Biochemist: The target is an SDR family oxidoreductase from Actinomycetes, possibly one domain of a longer chain. Target sequence: MVERGSRVGVHVSSIASQPPQRTEVSYAAAKAALNTYSRELATEVGEHGVRVICFLPGFVVTDGATAHLKRMAEKQGVTTDEATQQIVDHLKVPMGRPGDPEDVAEMITFLASGRAKWLTGAQFRVDGGIIPTV
The binder is a 63-residue minibinder. Starting design: SSGMTFEEFLDELSKIAFLDLVALVNKKLPNPENVSFFDEGDFFKDPEKAIKDWEKQIEKLIQ

Backbone model:
Amino acid sequence: MVERGSRVGVHVSSIASQPPQRTEVSYAAAKAALNTYSRELATEVGEHGVRVICFLPGFVVTDGATAHLKRMAEKQGVTTDEATQQIVDHLKVPMGRPGDPEDVAEMITFLASGRAKWLTGAQFRVDGGIIPTV
Amino acid sequence: SSGMTFEEFLDELSKIAFLDLVALVNKKLPNPENVSFFDEGDFFKDPEKAIKDWEKQIEKLIQ
Repeated sequence: MVERGSRVGVHVSSIASQPPQRTEVSYAAAKAALNTYSRELATEVGEHGVRVICFLPGFVVTDGATAHLKRMAEKQGVTTDEATQQIVDHLKVPMGRPGDPEDVAEMITFLASGRAKWLTGAQFRVDGGIIPTV
Repeated sequence: SSGMTFEEFLDELSKIAFLDLVALVNKKLPNPENVSFFDEGDFFKDPEKAIKDWEKQIEKLIQ
């Protein structure tokens, strides 16, 4: 009988959880609470062979996000690309573009894989450099 | 008329991206049944429910 003790929990937080404030305070606070919970959960479940990863994405343009951006752009009388770039500029993304969902998914996949078996209780920013602090 | 604030719009984009990213990762994982994804749930709206949901996470992860 094979025991299934290699499970991974992935908490999807946000760069909103870290200063400076860019989002509504309640959202930022909820994500910060999730960061703390994730850290403590890792300690509690580690003896069962379970890893817990906290992931902090930046601004990622998925297919669903594109549809939402298009509706906002139409309301503002600009193109979807212009609306997207406005957000990139507002967030001061050092890489100068939104995150590609495939690139972000590759990182999450790695963190959840057996190649990351010594990683637990840690927070991983995938944000194109938005957060300016360590 | 106005609409949602810029901050509210960013929050909504993040929630939409969450579901899309989970779907994309599940296609890439060799054993997606071994990986569970969670967010903050109802933490500020209903802390009692959020705590119960977090307790279910422990059971789901360990079983």
What does the site look like?

Structural biologist: Binder helix 1 lies across a largely greasy surface. Its F6, F9 and L13 meet target H68, L69, M72, I87 and H90, and further along, L21, L24 and V25 meet P101, V104, A105 and I108. Acidic target residues flank this surface: E24 near binder E8 and D11, and E102 and E106 near K28. Binder strand 1 pairs with the target strand holding V8, V10 and V12, and helix 2 sets L61 on G9 and V50. All of this, outcomes included, is computed; no laboratory measurement stands behind it.

Biochemist: Take D20M/N34I/I62Y first. D20 hydrogen-bonds to target T62 and the backbone of G64, N34 pairs through its backbone with V8, and I62 sits on V45 and H48.

Structural biologist: This variant is predicted to strongly destabilize the complex, so the baseline stays the starting design. The model gives no trustworthy pose, so new contacts can't be read. One possible reason is that methionine cannot replace the polar contacts of D20, but the three edits are not separated.

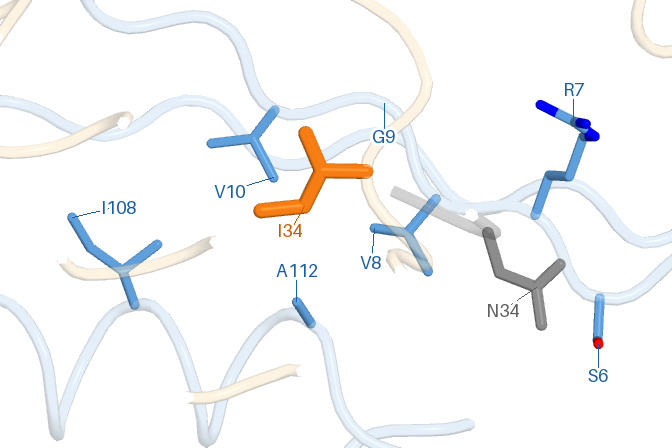
N34I laid onto the earlier design's pose near target V8, V10, I108 and A112, with the old side chain gray, the new one orange and the target blue. Here and below, any dashes link polar atoms that lie close in one sampled model; the text counts only contacts that most of the models share.

Biochemist: Next is L24M/V25Y/L61N. L24 rests on target P101 and A105, V25 on A105 and I108, and L61 on G9 and V50.

Structural biologist: It is far inferior by the score, and the baseline is unchanged. Again the predicted pose is too uncertain to compare contacts. Asparagine's polar side chain may suit the nonpolar spot at G9 and V50 poorly, though any of the three edits could be responsible.

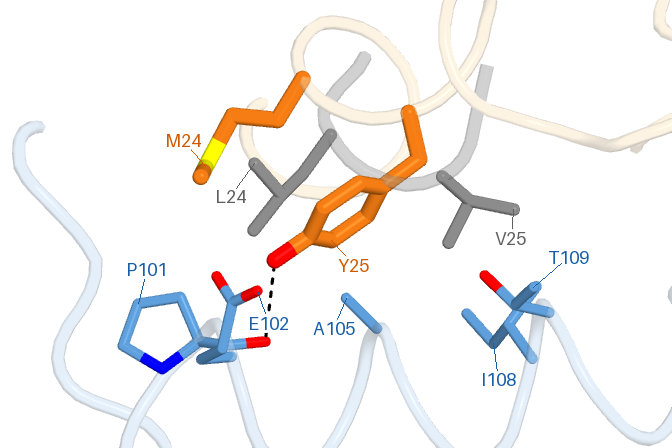
L24M and V25Y beside target P101, E102, A105, I108 and T109.

Biochemist: What about F9Q alone? F9 is on helix 1, against target H68, L69, M72 and I87.

Structural biologist: F9Q is predicted to stabilize the complex, and it joins the baseline. Q9 gives up L69 and I87, keeps M72 and gains a hydrogen bond to H68. A plausible reading is that a polar side chain suits the neighborhood of this histidine better than a phenyl ring does.

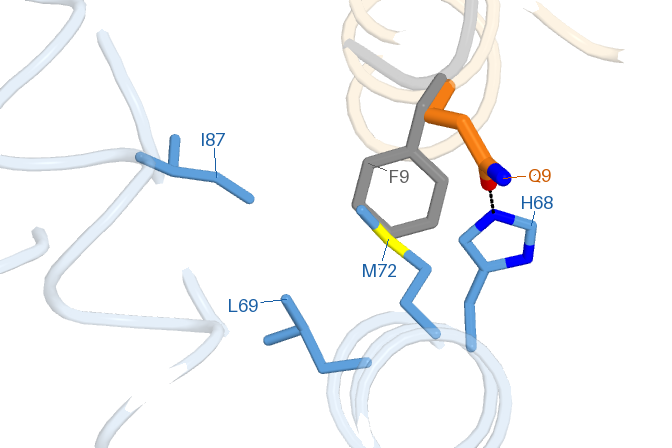
F9Q beside target H68, L69, M72 and I87.

Biochemist: S36A is in strand 1, where S36 pairs with target V8 and V10. Does the hydroxyl matter?

Structural biologist: Apparently not: the variant scores level with the baseline, which keeps S36. The hydrogen bonds to V8 and V10 run backbone to backbone and remain with alanine, which probably explains the neutral result.

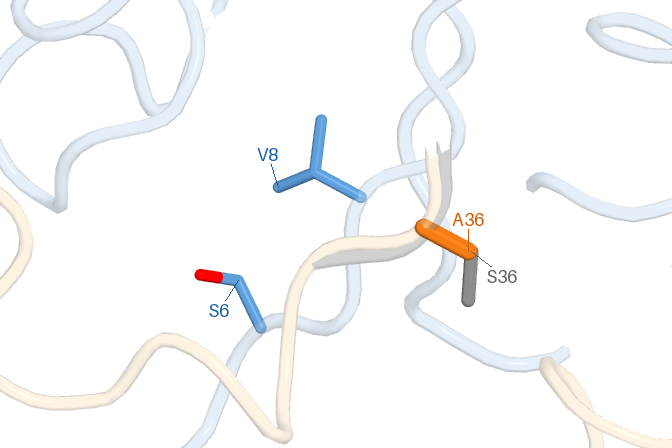
S36A beside target S6 and V8.

Biochemist: Now D11T/L13Y/D20E, all on helix 1. D11 lies near target E24, L13 packs against A65, H68 and L69, and D20 bonds to T62 and G64.

Structural biologist: Together they are superior by the score, and all three are carried forward. T11 hydrogen-bonds to E24, both side chain and backbone. Y13 keeps the old contacts and adds F59 and V60, with a hydrogen bond to the V60 backbone. E20 keeps its bonds to T62 and the G64 backbone and adds the A65 backbone. Q9 loses its bond to H68. Removing the like charges of D11 and E24 may help, but this variant cannot divide the credit.

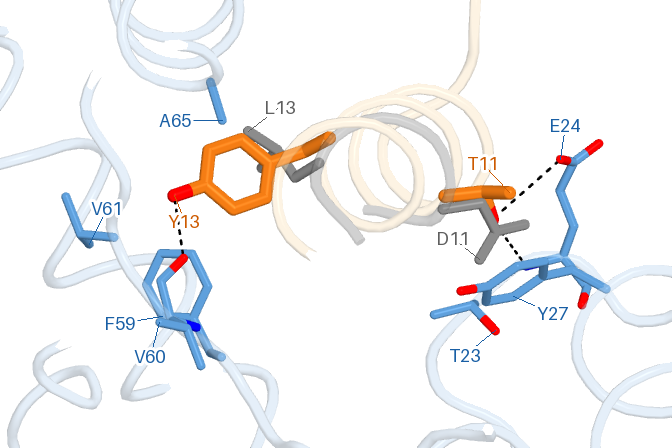
D11T and L13Y beside target T23, E24, Y27, F59, V60, V61 and A65.

Biochemist: Y13L then tests one of those positions by itself, with the other edits kept. How does it do?

Structural biologist: It is predicted to destabilize the complex, so Y13 stays. L13 still covers A65, H68 and L69 but loses F59, V60 and the hydrogen bond to the V60 backbone. Leucine is smaller and has no hydroxyl, which likely accounts for the drop. Here the effect belongs to position 13 alone.

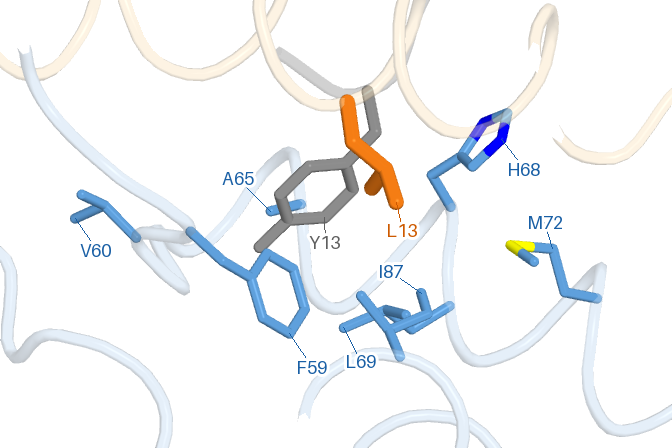
Y13L beside target F59, V60, A65, H68, L69, M72 and I87.

Biochemist: L24K puts a positive charge where L24 packs on target P101, E102 and A105. Does it pay?

Structural biologist: By itself it makes no real difference to the score, and the baseline keeps L24. K24 stays on P101 and A105 and forms a salt bridge with E102, while L10 loses its contact with I87. Perhaps the new charge pair only offsets the greasy contact given up.

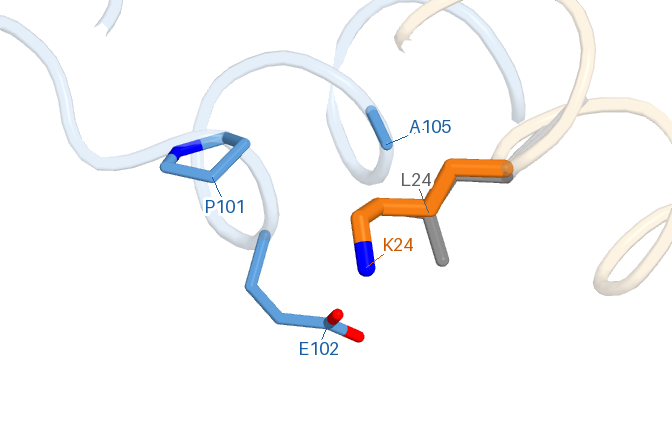
L24K beside target P101, E102 and A105.

Biochemist: And E12D/I16Y/F43Q? E12 only grazes target H68, I16 packs on A65 and H68, and F43, in a loop, packs on A33.

Structural biologist: That variant is far inferior by the score and is set aside. D12 still grazes H68. Y16 has only light contact with A65 and H68, and Q43 trades A33 for a light touch on Y37. Elsewhere, W54 and Q57 lose hydrogen bonds to Y37 and H11. Tyrosine may be too bulky beside A65, but the edits are not separated.

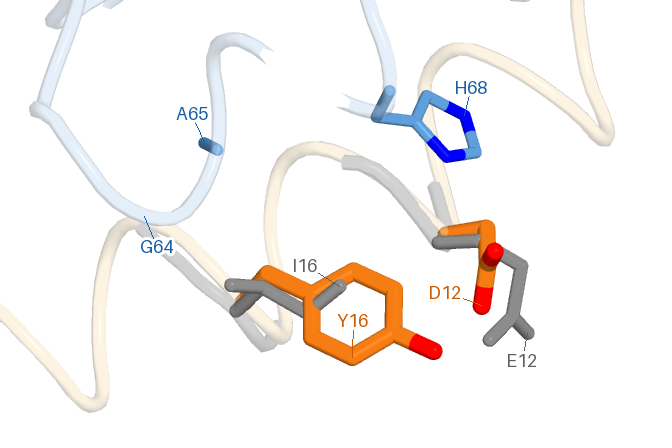
E12D and I16Y beside target G64, A65 and H68.

Biochemist: Consider L24K/K28R/I58A. K28 already forms salt bridges with target E102 and E106, and I58, on helix 2, packs on L41, E44 and V45.

Structural biologist: The combination is predicted to stabilize the complex, and all three edits enter the baseline. K24 pairs with E102. R28 keeps both salt bridges and extends its packing to E106 and T109. A58 holds on to L41 only, and Q57 loses its bond to H11. Positive charge facing two glutamates probably suits this edge, yet L24K alone is neutral, and the contacts show no clear benefit from I58A. The gain belongs to the set.

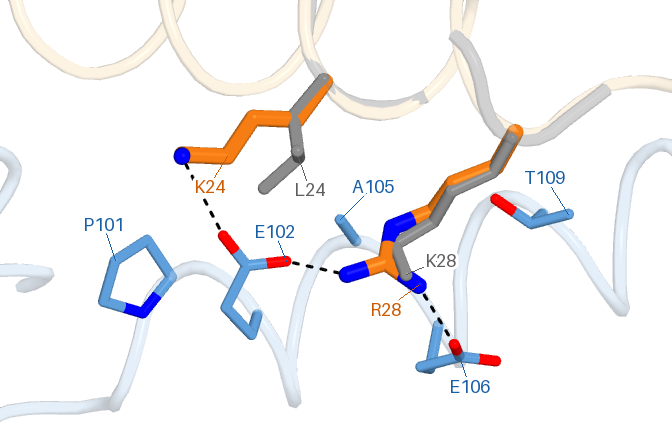
L24K and K28R beside target P101, E102, A105, E106 and T109.

Biochemist: S2Y is near the binder's N-terminus, where S2 just reaches target K75. Can an aromatic ring find a hold there?

Structural biologist: Not in the model: the score is essentially unchanged, and S2 remains. Y2 has no lasting contact with the target, so the added ring probably has little to act on.

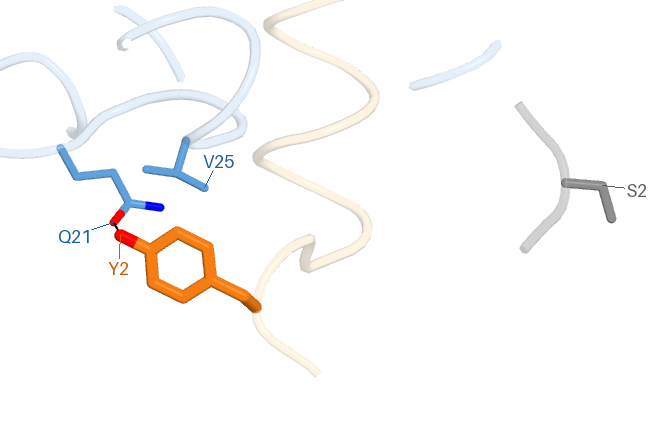
S2Y near target Q21 and V25, with the old binder laid onto the new pose.

Biochemist: With E7N/F18M/L61Q, E7 starts on target T23, F18 on V12, S14 and P57, and L61 on G9 and V50.

Structural biologist: This one is predicted to destabilize the complex severely, and the baseline stands. N7 keeps T23, and M18 loses only S14. Q61 keeps V50 but swaps G9 for a hydrogen bond to the G5 backbone. A polar side chain at 61 may be a poor match for this nonpolar patch, though the blame cannot be assigned.

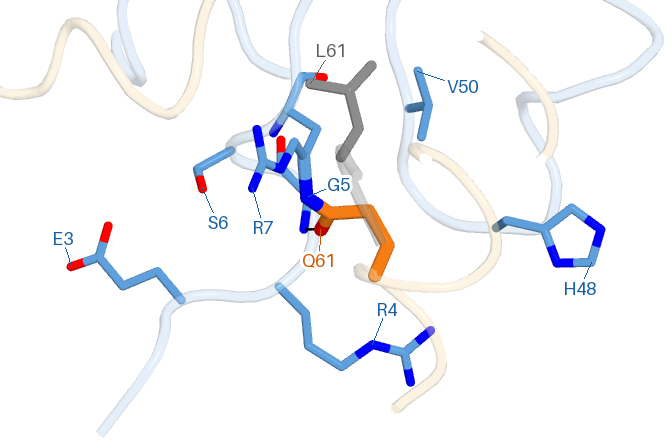
L61Q near target E3, R4, G5, S6, R7, H48 and V50, with the old binder laid onto the new pose.

Biochemist: L10M swaps one greasy side chain for another, where L10 touches target T23, I87 and L91. Any effect?

Structural biologist: No meaningful one, so L10 stays. M10 keeps I87, loses T23 and L91, and picks up F59. The two side chains are similar in size and greasiness, which fits a neutral result.

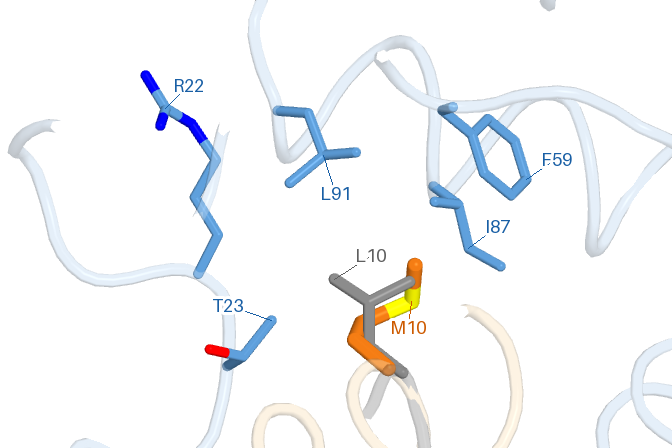
L10M beside target R22, T23, F59, I87 and L91.

Biochemist: Y13F/E55V/L61V removes the hydroxyl at 13, the charge at 55 and some length at 61. E55 only brushes target Y37.

Structural biologist: It is far inferior by the score, and none of it is kept. F13 gains M72 and I87 but loses V60, including the backbone hydrogen bond. V55 and V61 have no stable contact, so G9 and V50 lose their partner. Valine may simply be too short at 61, but the variant doesn't isolate that.

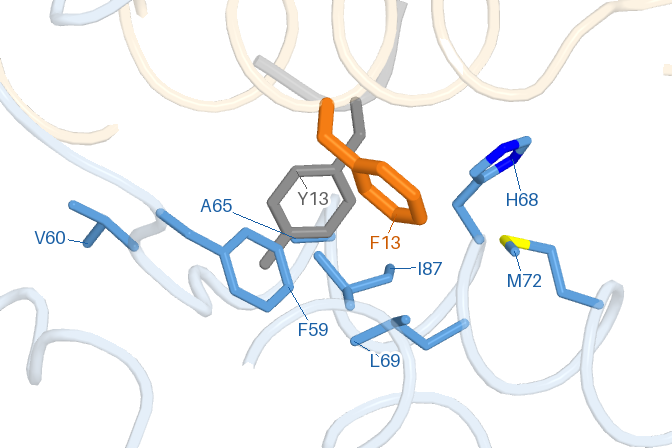
Y13F beside target F59, V60, A65, H68, L69, M72 and I87.

Biochemist: R28K restores the original lysine while K24 and A58 stay. Is arginine essential?

Structural biologist: The prediction says no: the two score about equally, and the baseline retains R28. K28 keeps the salt bridges to E102 and E106 and loses only the packing on T109. Either positive charge seems to satisfy the two glutamates.

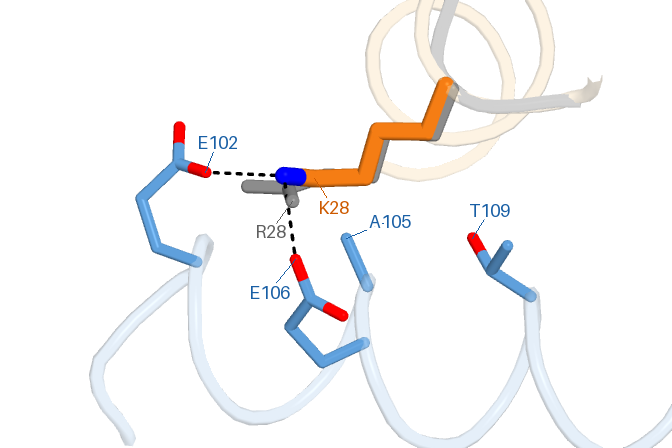
R28K beside target E102, A105, E106 and T109.

Biochemist: F6M/Q9Y/F18W changes three helix 1 positions. F6 packs on target M72, I87 and H90.

Structural biologist: The variant is inferior by the score, so all three revert. M6 loses M72. Y9 makes more contact, bonding to the backbones of H68 and L69 and packing on H68, M72 and I87. W18 keeps V12 but loses S14 and P57. Tryptophan may be too large for the spot F18 fills, though the three effects remain tangled.

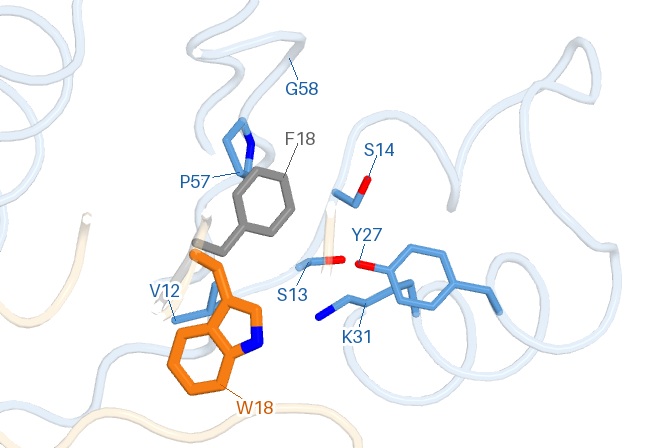
F18W beside target V12, S13, S14, Y27, K31, P57 and G58.

Biochemist: F6I/E7L/L61F makes position 7 greasy and puts a ring at 61. What follows?

Structural biologist: A large predicted loss of stability, and the baseline holds. I6 keeps H90 but drops M72 and I87. L7 spreads over Q21, R22 and T23, and F61 touches V8, G9, L41 and V50. Contacts grow at 7 and 61, so they don't explain the loss there; the smaller, ringless side chain at 6 is one candidate.

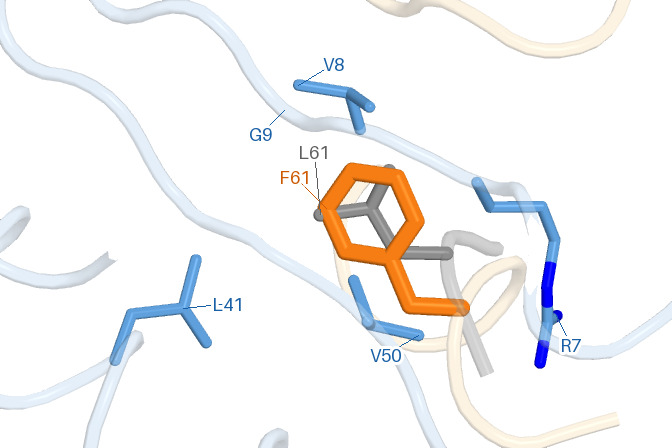
L61F beside target R7, V8, G9, L41 and V50.

Biochemist: V25A trims a side chain that sits on target A105, I108 and T109. Does the interface notice?

Structural biologist: Hardly: the score is about the same, and V25 stays. A25 keeps A105 and I108 and loses T109, while F37 gains I108. A small nonpolar side chain appears to be enough here.

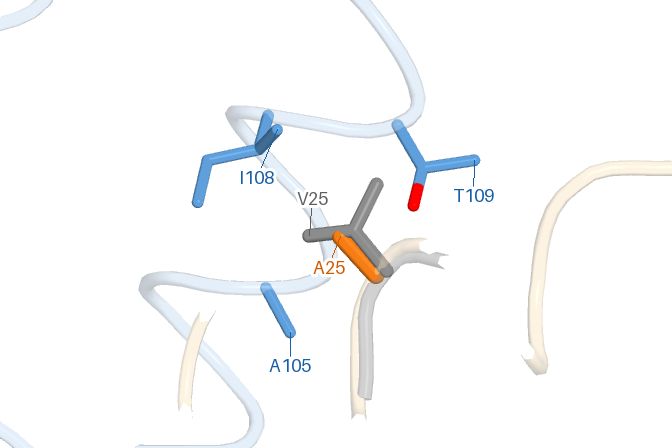
V25A beside target A105, I108 and T109.

Biochemist: V35F/D39I/E40Y works around strand 1 and the loop after it. V35 packs on target A112, D39 grazes V12, K31 and L34, and E40 forms a salt bridge with K31.

Structural biologist: It is predicted to destabilize the complex strongly and is not adopted. F35 adds V8, and I39 still only grazes the target. Y40 packs on Y27 and A30 but has no salt bridge to K31. Losing that charge pair is a reasonable suspect, with the other two edits still in play.

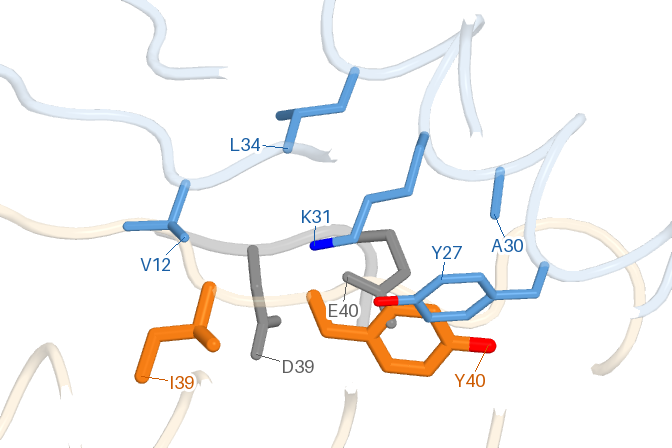
D39I and E40Y beside target V12, Y27, A30, K31 and L34.

Biochemist: So which design comes out on top?

Structural biologist: The baseline carrying F9Q, D11T, L13Y, D20E, L24K, K28R and I58A. It is predicted to be far superior to the start, with a confidently modelled interface. Final design: SSGMTFEEQLTEYSKIAFLELVAKVNKRLPNPENVSFFDEGDFFKDPEKAIKDWEKQAEKLIQ

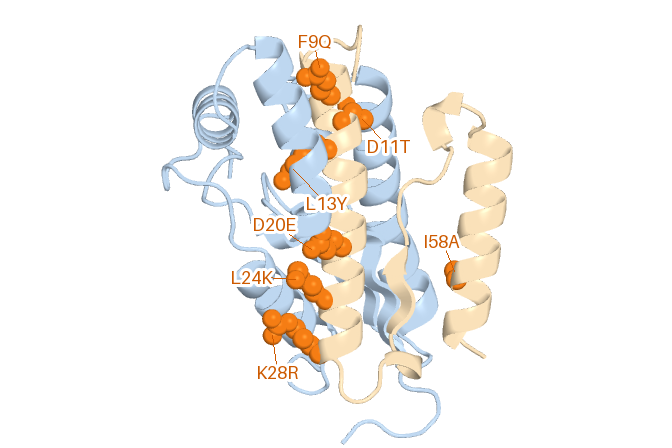
The whole final complex, with the target pale blue, the binder pale orange and the side chains that differ from the start shown as orange spheres.

Biochemist: What does this target want from a binder?

Structural biologist: The predictions favor a helix 1 that is greasy at its core and polar or charged where the target is. Position 13 is the clearest case: tyrosine, which covers F59 and V60 and bonds to the V60 backbone, beats leucine in a direct test. Position 9 favors glutamine over phenylalanine beside H68. At 10 and 25, modest nonpolar side chains suffice, since L10M and V25A change little. Position 28 needs a positive charge facing E102 and E106, and lysine serves about as well as arginine. K24 also pairs with E102, but its benefit appears only in company.

Other lessons are less certain because edits came together. Position 11 seems better without a negative charge near E24, and 20 seems to want an acid that can bond to T62 and G64. Keeping F6, F18 and F43 is prudent, as is keeping E40 opposite K31. L61 deserves particular caution: asparagine, glutamine, valine and phenylalanine all appear in variants that fare far worse, though never alone. In strand 1, the backbone pairing with V8 and V10 does the work, so the side chain at 36 matters little.